Biochemist: Which surface does this minibinder cover on the urease accessory protein UreG from Cereibacter sphaeroides?

The target is: MSHGPLRVGIGGPVGAGKTTLTEKLCAALAHRCSMAVITNDIYTREDAEALMRAQVLPAERIRGVETGGCPHTAIREDASINLAAVADLRRTFPDLDLILIESGGDNLAATFSPELADLTIYVIDTAAGQDIPRKRGPGLARSDLLVVNKIDLAPHVGVDLARLEADTQAARGQRPYVMARMRAGVGVEAIVAFLEREGGLQLLPQD

The starting binder is: DPDAPINDEQLIEGVEEETRELIADILQDIREAIESGGAITEPTLMKAIRNTILSFLRKVRKLFRRRFQ

Folding the sequences together gives this model.
């Protein structure tokens, strides 16, 4: 068939909350659609193992890819290992609706090859957000969704939330963003709505 | 330069090209279902056609963003 499941690339710096976002999306979506996850770990399969321990997806739906010291190459210049994982998941689960592809490492300029990802989500934390005018990279400016995570930490790192949101809006223009506290689940519904609206993801009704 | 601004003529040409790809993809999916001798069911074919339409809509949406950003 010419087209398969929706493929969503999740990029951003280390510590911003990519794995937490992946986990929260799995928890929200695994009972509502057929889904799988590919994680791009630098040296071990630690992110894949963390997802398996969280029990948000069956382990057979999680693929860990070890990228070594060049994690952005695996999602952009030479996506062959991730494309092979996508192909394997499609063969194993012909009914897939969604694949989440988490980038590895500190991907400040993390973009996904259009061949690999249909939509991109870029995750930054509140501390990184205070430098938005100076750190306007492709992920921040041109991702399909920007998630500004850990907004509860703003007073503790000296960030004015109103200025942060104004700077975010200026950098994004017409492109959507979500202000989030991923560990607490705040923002997850907005991200799911984005996947439904922009990705056409069809979800079974909630209980 | 995938995010470079475009004018109206470039937008129309882009939508026309995406429309040609949409038609070719749908015809290919239908042909595969017919040639499968029933192995590809109607629900499976309709899901594939839906995925093809969604791919088209995402690409057209990006073209409109480049025109009106």
């Amino acid at each position: 068939m010419s087209h398969g499941p929706l493929r969503v690339g999740i990029g951003g710096p280390v510590g911003a909350g990519k794995t937490t976002l992946t986990e929260k999306l799995c928890a929200a979506l695994a009972h509502r659609c057929s889904m799988a996850v590919i994680t791009n770990d630098i040296y071990t399969r630690e992110d894949a193992e963390a997802l398996m321990r969280a029990q948000v997806l069956p382990a057979e739906r999680i693929r860990g890819v070890e990228t070594g010291g060049c994690p952005h190459t695996a999602i952009r210049e030479d996506a062959s290992i991730n494309l092979a994982a996508v192909a394997d998941l499609r063969r194993t689960f012909p009914d897939l609706d969604l694949i989440l592809i988490e980038s590895g490492g500190d991907n400040l300029a993390a973009t996904f090859s259009p061949e690999l990802a249909d939509l991109t989500i870029y995750v930054i934390d509140t501390a990184a957000g205070q430098d938005i005018p100076r750190k306007r990279g492709p992920g921040l400016a041109r991702s399909d969704l920007l998630v500004v995570n850990k907004i509860d930490l703003a007073p503790h790192v000296g960030v004015d939330l109103a200025r942060l949101e104004a700077d975010t809006q200026a950098a994004r223009g017409q492109r959507p963003y979500v202000m989030a506290r991923m560990r607490a689940g705040v923002g997850v519904e907005a991200i799911v709505a984005f996947l439904e609206r922009e990705g056409g993801l069809q979800l079974l009704p909630q209980d | 330069d995938p995010d470079a601004p475009i004018n109206d003529e470039q937008l129309i040409e882009g939508v026309e090209e995406e429309t040609r790809e949409l038609i070719a993809d749908i015809l290919q999916d239908i042909r595969e279902a017919i040639e499968s001798g029933g192995a590809i069911t109607e629900p499976t074919l309709m899901k594939a056609i839906r995925n093809t339409i969604l791919s088209f809509l995402r690409k057209v949406r990006k073209l409109f963003r480049r025109r009106f950003q």

Structural biologist: Its two helices cover the target's N-terminal tail and a neighbouring patch made largely of loops, with exposed backbone and several charged side chains. All structures and binding effects here are computed, and would need experiments to confirm them.

Biochemist: What does changing binder aspartate 29 to leucine do to complex formation?

Structural biologist: Complex formation is predicted to be strongly favoured, and this design becomes the running best. In the first helix, Asp29 lies against target Met1 and hydrogen-bonds to target Ser2. Leucine keeps only the methionine contact, plausibly a better match for a nonpolar side chain. The binder also shifts, with its Glu18 and Glu21 gaining hydrogen bonds to the target's tail, so the benefit may extend beyond this position.

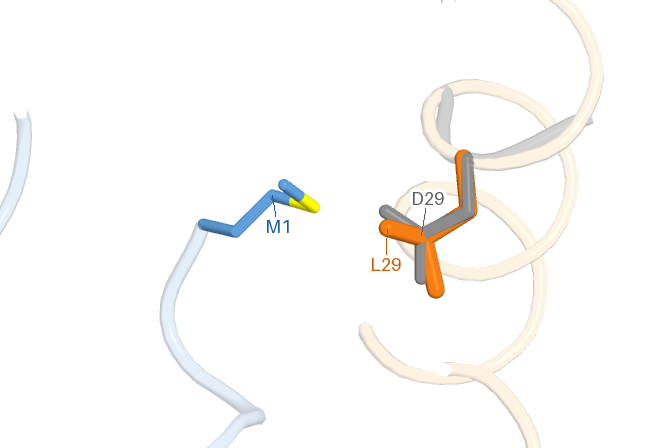
Binder aspartate 29 to leucine beside target Met1, with the old binder overlaid on the new pose, the old side chain gray, the new one orange and the target blue. These views use one predicted model apiece and draw its polar contacts as dashes; a bond that most other predictions lack is treated as absent in the text.

Biochemist: Briefly, how does arginine 58 to tyrosine, in the binder's second helix, change binding?

Structural biologist: It erodes predicted binding, so arginine stays. Arg58 contacts target Leu6 and Gly199 and forms a salt bridge with target Asp118. Tyrosine gives up that bridge and lies along target Glu198 to Gly200. Its rigid ring may fit poorly near Asp118.

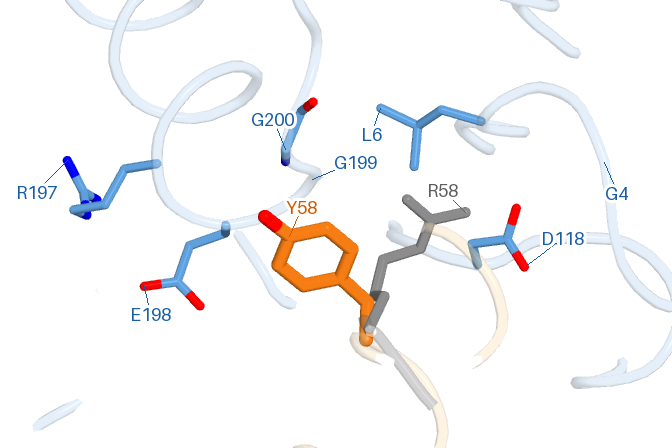
Arginine 58 to tyrosine among target Leu6, Asp118 and Glu198 to Gly200.

Biochemist: Is binder serine 55 to glycine an improvement or a regression?

Structural biologist: Neither; predicted binding is on par, and serine is retained. Ser55 rests against target His3, which glycine only grazes. The binder's neighbouring Phe56 picks up a contact with that histidine, perhaps compensating.

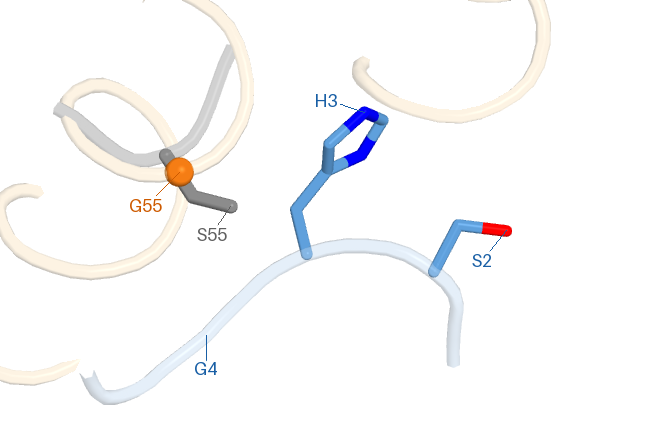
Serine 55 to glycine beside target Ser2, His3 and Gly4.

Biochemist: Could arginine 58 to valine cost the binder some grip?

Structural biologist: No, the modelled grip tightens, making this the running best. Valine trades arginine's salt bridge and backbone hydrogen bond for packing against target Asp118, Leu119 and Gly199. Binder Lys62 also gains a salt bridge to target Asp144, but it does so in the tyrosine design too, so valine's compact fit seems the likelier explanation.

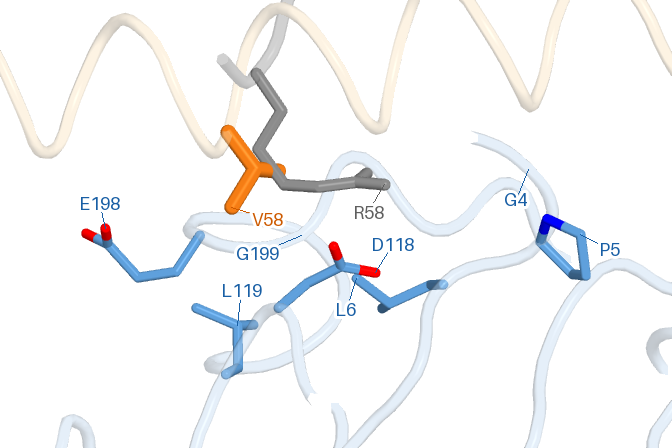
Arginine 58 to valine with target Leu6, Asp118, Leu119 and Gly199.

Biochemist: Does binder asparagine 51 to histidine make the association less stable?

Structural biologist: Yes, it is predicted to be far less stable, so the substitution is dropped. From the second helix, Asn51 hydrogen-bonds to target Asp97 and the backbone of target Leu96. Histidine keeps the Asp97 bond and meets target Pro5, but loses the backbone bond. The ring probably cannot reproduce the smaller amide's geometry.

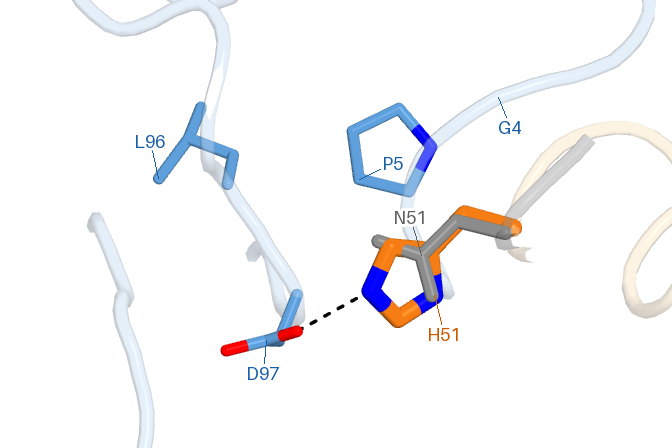
Asparagine 51 to histidine near target Pro5, Leu96 and Asp97.

Biochemist: How does binder lysine 59 to histidine compare with the running best?

Structural biologist: It probably outperforms it slightly, and is carried forward. Lys59, in the second helix, contacts target Ser2 and His3 but sits near the positive charge of target Arg7. Histidine instead hydrogen-bonds to target Asp118. Less charge repulsion may help, although binder Arg61 loses its salt bridge to target Glu198.

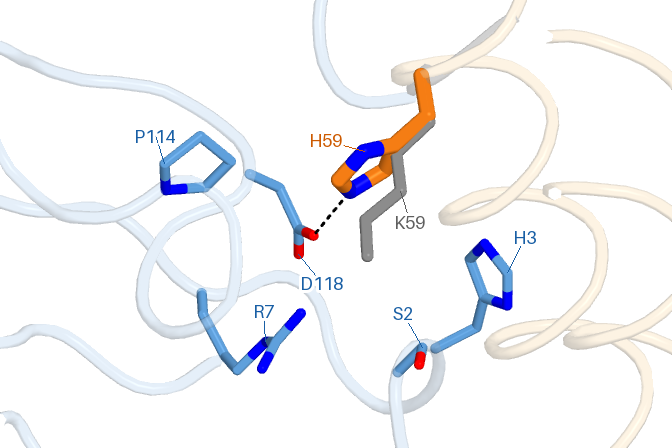
Lysine 59 to histidine with target Ser2, His3, Arg7 and Asp118.

Biochemist: What do you predict for complex formation on returning binder valine 58 to arginine?

Structural biologist: It is predicted to be disfavoured, so valine remains. Arginine recovers its salt bridge with target Asp118 and bonds to the backbone of target Gly4 and Gly199, but loses valine's packing on target Leu119. Those polar contacts may not repay the cost of ordering a long side chain and stripping away its water.

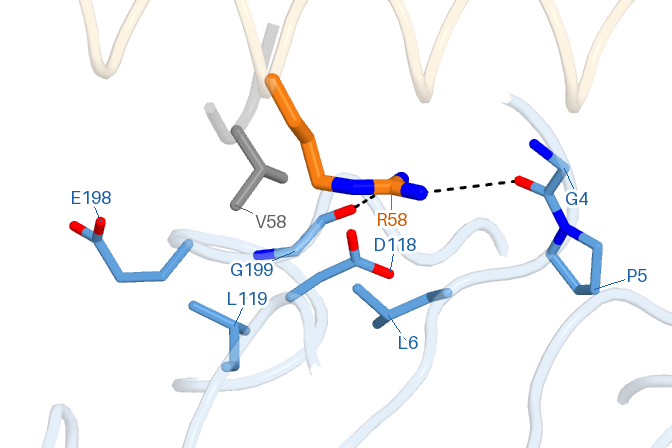
Valine 58 to arginine among target Gly4, Asp118, Leu119 and Gly199.

Biochemist: What does glutamate 18 to tyrosine, in the binder's first helix, do to binding?

Structural biologist: It leaves computed binding about as it is, and is not adopted. Glutamate hydrogen-bonds to target His3, whereas tyrosine hardly reaches it. Binder Arg61 regains its bridge to target Glu198, so the lost bond may be either minor or offset.

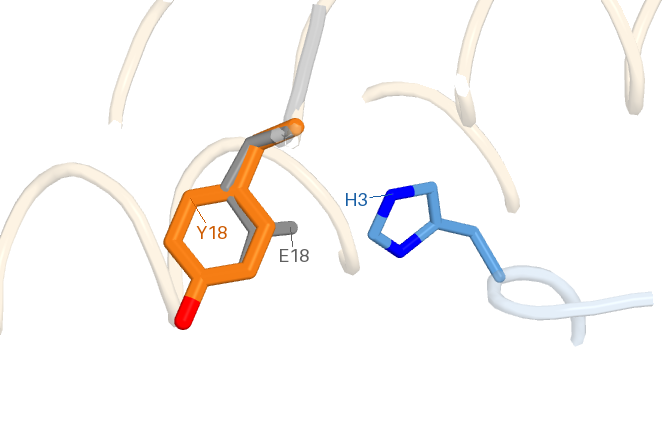
Glutamate 18 to tyrosine beside target His3.

Biochemist: And binder glutamate 21 to leucine: improvement or regression?

Structural biologist: A large predicted regression, so glutamate stays. Glu21, in the first helix, lies against target Ser2. With leucine the binder cannot be placed reliably on the target, and that modest original contact does not explain so large an effect.

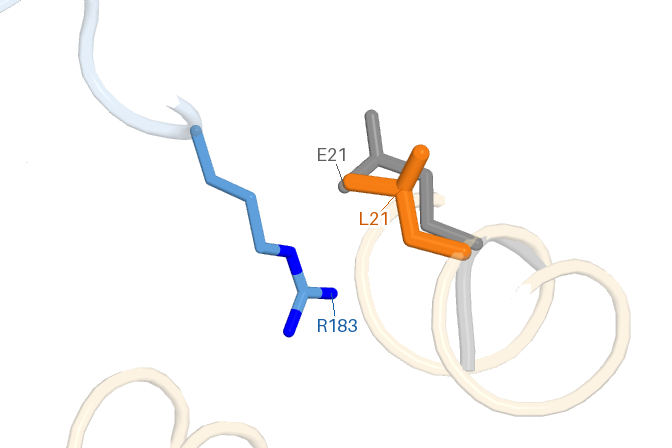
Glutamate 21 to leucine with target Arg183, the old binder overlaid on the new pose.

Biochemist: Could threonine 44 to isoleucine loosen the binder's grip?

Structural biologist: No, the expected grip stays much as before, and the running best is unchanged. Early in the second helix, Thr44 sits against target Pro94 and Asp95. Isoleucine keeps only the proline contact, but its similarly branched shape may make it an adequate substitute.

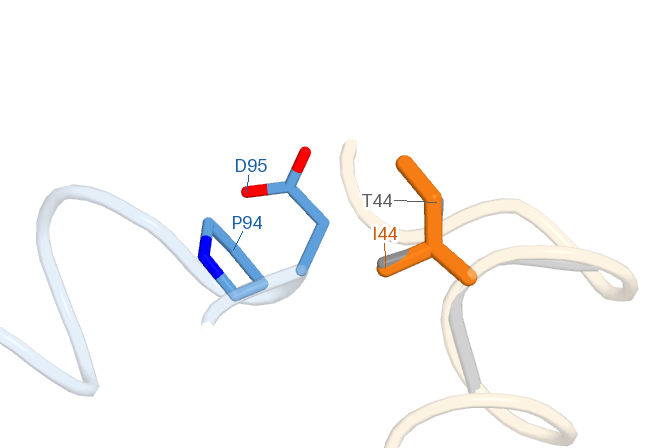
Threonine 44 to isoleucine beside target Pro94 and Asp95.

Biochemist: Does isoleucine 40 to tyrosine, in the loop between the binder's helices, destabilise the association?

Structural biologist: No, predicted stability is about the same, and isoleucine is kept. Both side chains rest on target Pro94, suggesting that either an aliphatic or an aromatic surface can cover the proline ring.

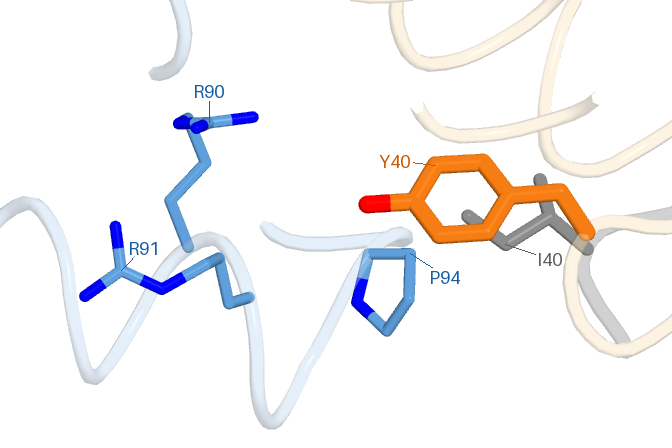
Isoleucine 40 to tyrosine near target Arg90, Arg91 and Pro94.

Biochemist: How do you rate binder threonine 44 to arginine against the running best?

Structural biologist: It probably underperforms by a wide margin, and is set aside. Arginine loses the contact with target Pro94 and only brushes target Asp95, while binder Lys47 also stops packing against that aspartate. Since threonine and isoleucine both cover the proline, close fit seems to matter more here than a charge opposite to the aspartate's.

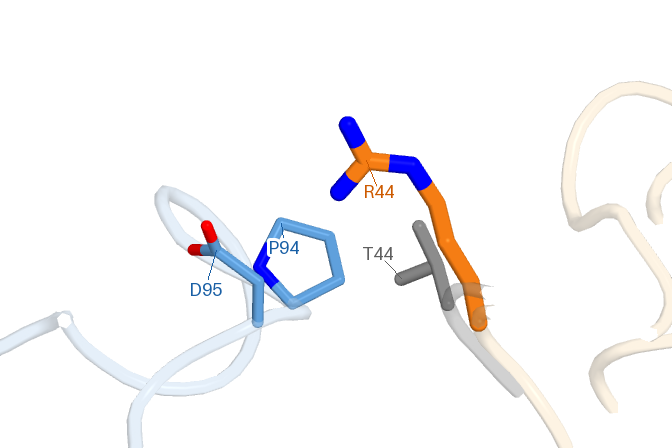
Threonine 44 to arginine beside target Pro94 and Asp95.

Biochemist: With His59 now in the binder, how does asparagine 51 to histidine affect complex formation?

Structural biologist: It is again predicted to be strongly disfavoured, so asparagine stays. Histidine contacts target Pro5 and Asp97 but loses the bond to target Leu96's backbone. Binder Thr44 and Lys47 also lose packing on that loop, suggesting that the ring disturbs its neighbours' fit.

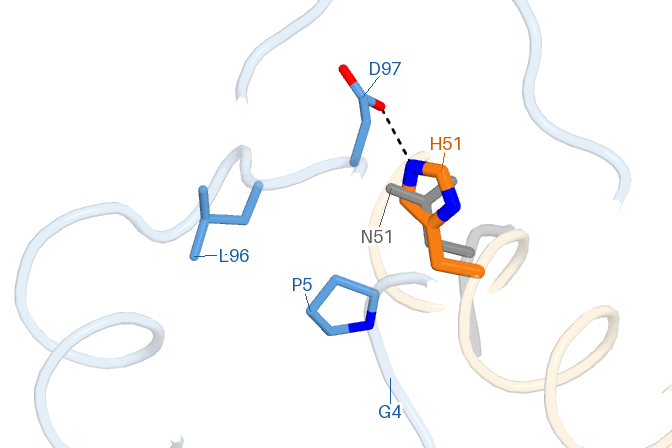
Asparagine 51 to histidine with target Gly4, Pro5, Leu96 and Asp97.

Biochemist: How does binder lysine 62 to asparagine change binding?

Structural biologist: It sharply erodes predicted binding, and is not kept. Late in the second helix, Lys62 pairs with target Asp144 and hydrogen-bonds to the backbone of target Asp118. Asparagine is shorter and neutral, so it presumably cannot do both, though this design yields no dependable pose to inspect.

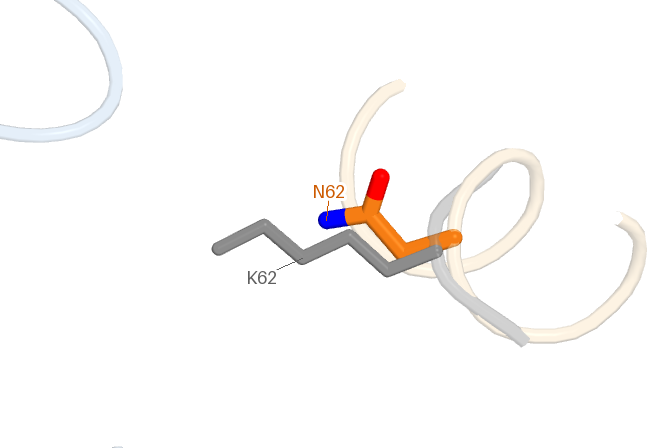
Lysine 62 to asparagine, the old binder overlaid on the new pose, with no target residue near enough to draw.

Biochemist: Is aspartate 1 to tryptophan, at the binder's N-terminus, a step forward or back?

Structural biologist: A long step back in predicted binding, so aspartate remains. Asp1 only skims target Arg142, yet with tryptophan the binder's placement becomes uncertain. Losing a negative charge near that arginine could matter, but the contacts do not account for the size of the effect.

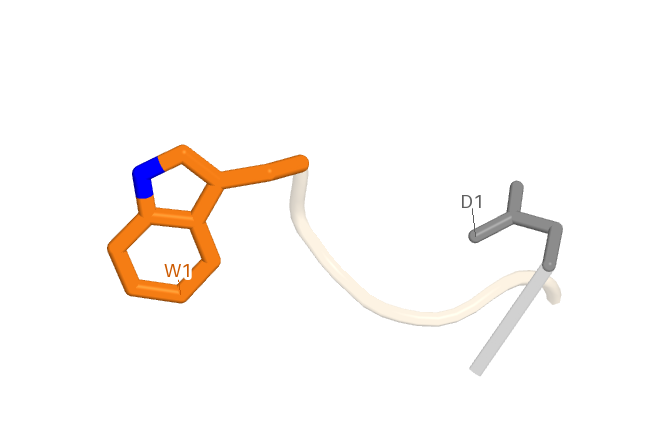
Aspartate 1 to tryptophan, the old binder overlaid on the new pose, with no target residue in drawing range.

Biochemist: Might asparagine 51 to lysine cost the binder some of its hold?

Structural biologist: Yes, the modelled hold loosens greatly, and asparagine is retained. Lysine still bonds to target Leu96's backbone, adds a bond to that of target Asp95 and forms a salt bridge with target Asp97. However, binder Thr44 loses its packing on this loop, and binder Lys47 its backbone bond. As with histidine, a larger side chain may be hard to accommodate, however attractive its own contacts look.

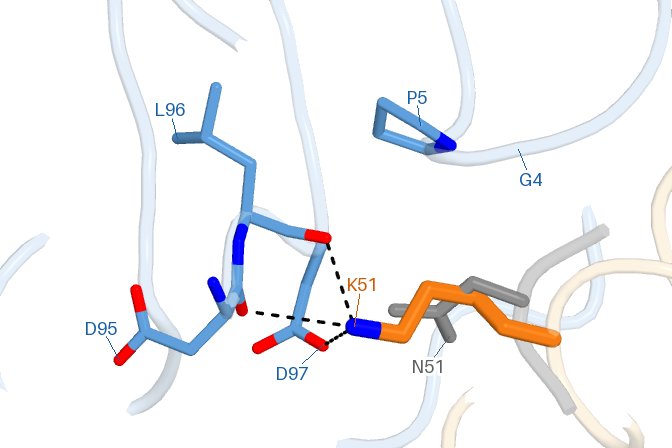
Asparagine 51 to lysine among target Gly4, Asp95, Leu96 and Asp97.

Biochemist: Does glutamate 32 to tryptophan, in the binder's first helix, make the association less stable?

Structural biologist: No, computed stability is about the same, and the running best stands. Glutamate's salt bridge with target Arg90 gives way to packing against target Arg90 and Arg91. Aromatic rings can sit favourably against arginines, so this may be an even exchange.

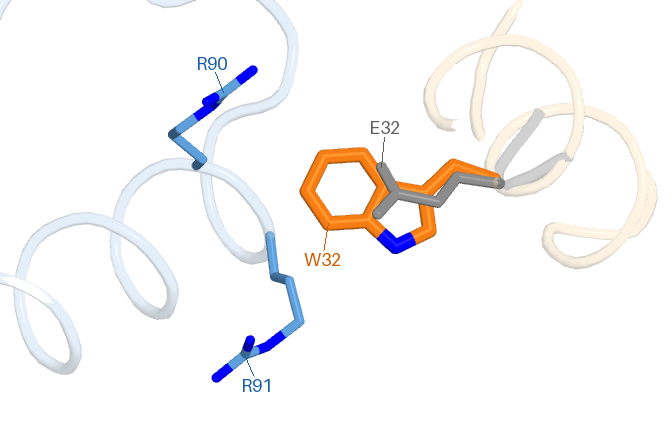
Glutamate 32 to tryptophan beside target Arg90 and Arg91.

Biochemist: Which design is best overall?

Structural biologist: The one combining aspartate 29 to leucine, arginine 58 to valine and lysine 59 to histidine. It is predicted to bind far better than the starting binder, with a confidently modelled interface.

Its sequence is: DPDAPINDEQLIEGVEEETRELIADILQLIREAIESGGAITEPTLMKAIRNTILSFLVHVRKLFRRRFQ

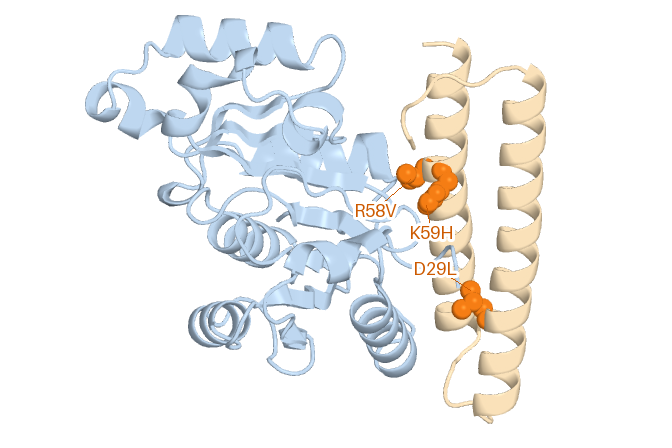
The final complex, with the target pale blue, the binder pale orange and side chains that differ from the start as orange spheres.

Biochemist: So what does this target want from a binder?

Structural biologist: The predictions favour nonpolar packing at two binder positions: leucine at 29 against target Met1, and compact valine at 58 against target Asp118, Leu119 and Gly199. Around these they favour polar side chains of suitable reach: a small amide at 51 for target Leu96 and Asp97, a long positive side chain at 62 for target Asp144 and, slightly, histidine at 59 for target Asp118. Binder Lys47 and Arg65 also pair with target acids, though their contributions are untested.

Binder positions 18, 32, 40 and 55 tolerate the substitutions tried without predicted gain, and 44 accepts threonine or isoleucine against target Pro94. The predictions argue against arginine at 44, larger side chains at 51, arginine or tyrosine at 58 and asparagine at 62. For less clear reasons, they also favour keeping binder Asp1 and Glu21 over hydrophobic replacements. On this surface, an added salt bridge seems a poor trade when it costs close packing.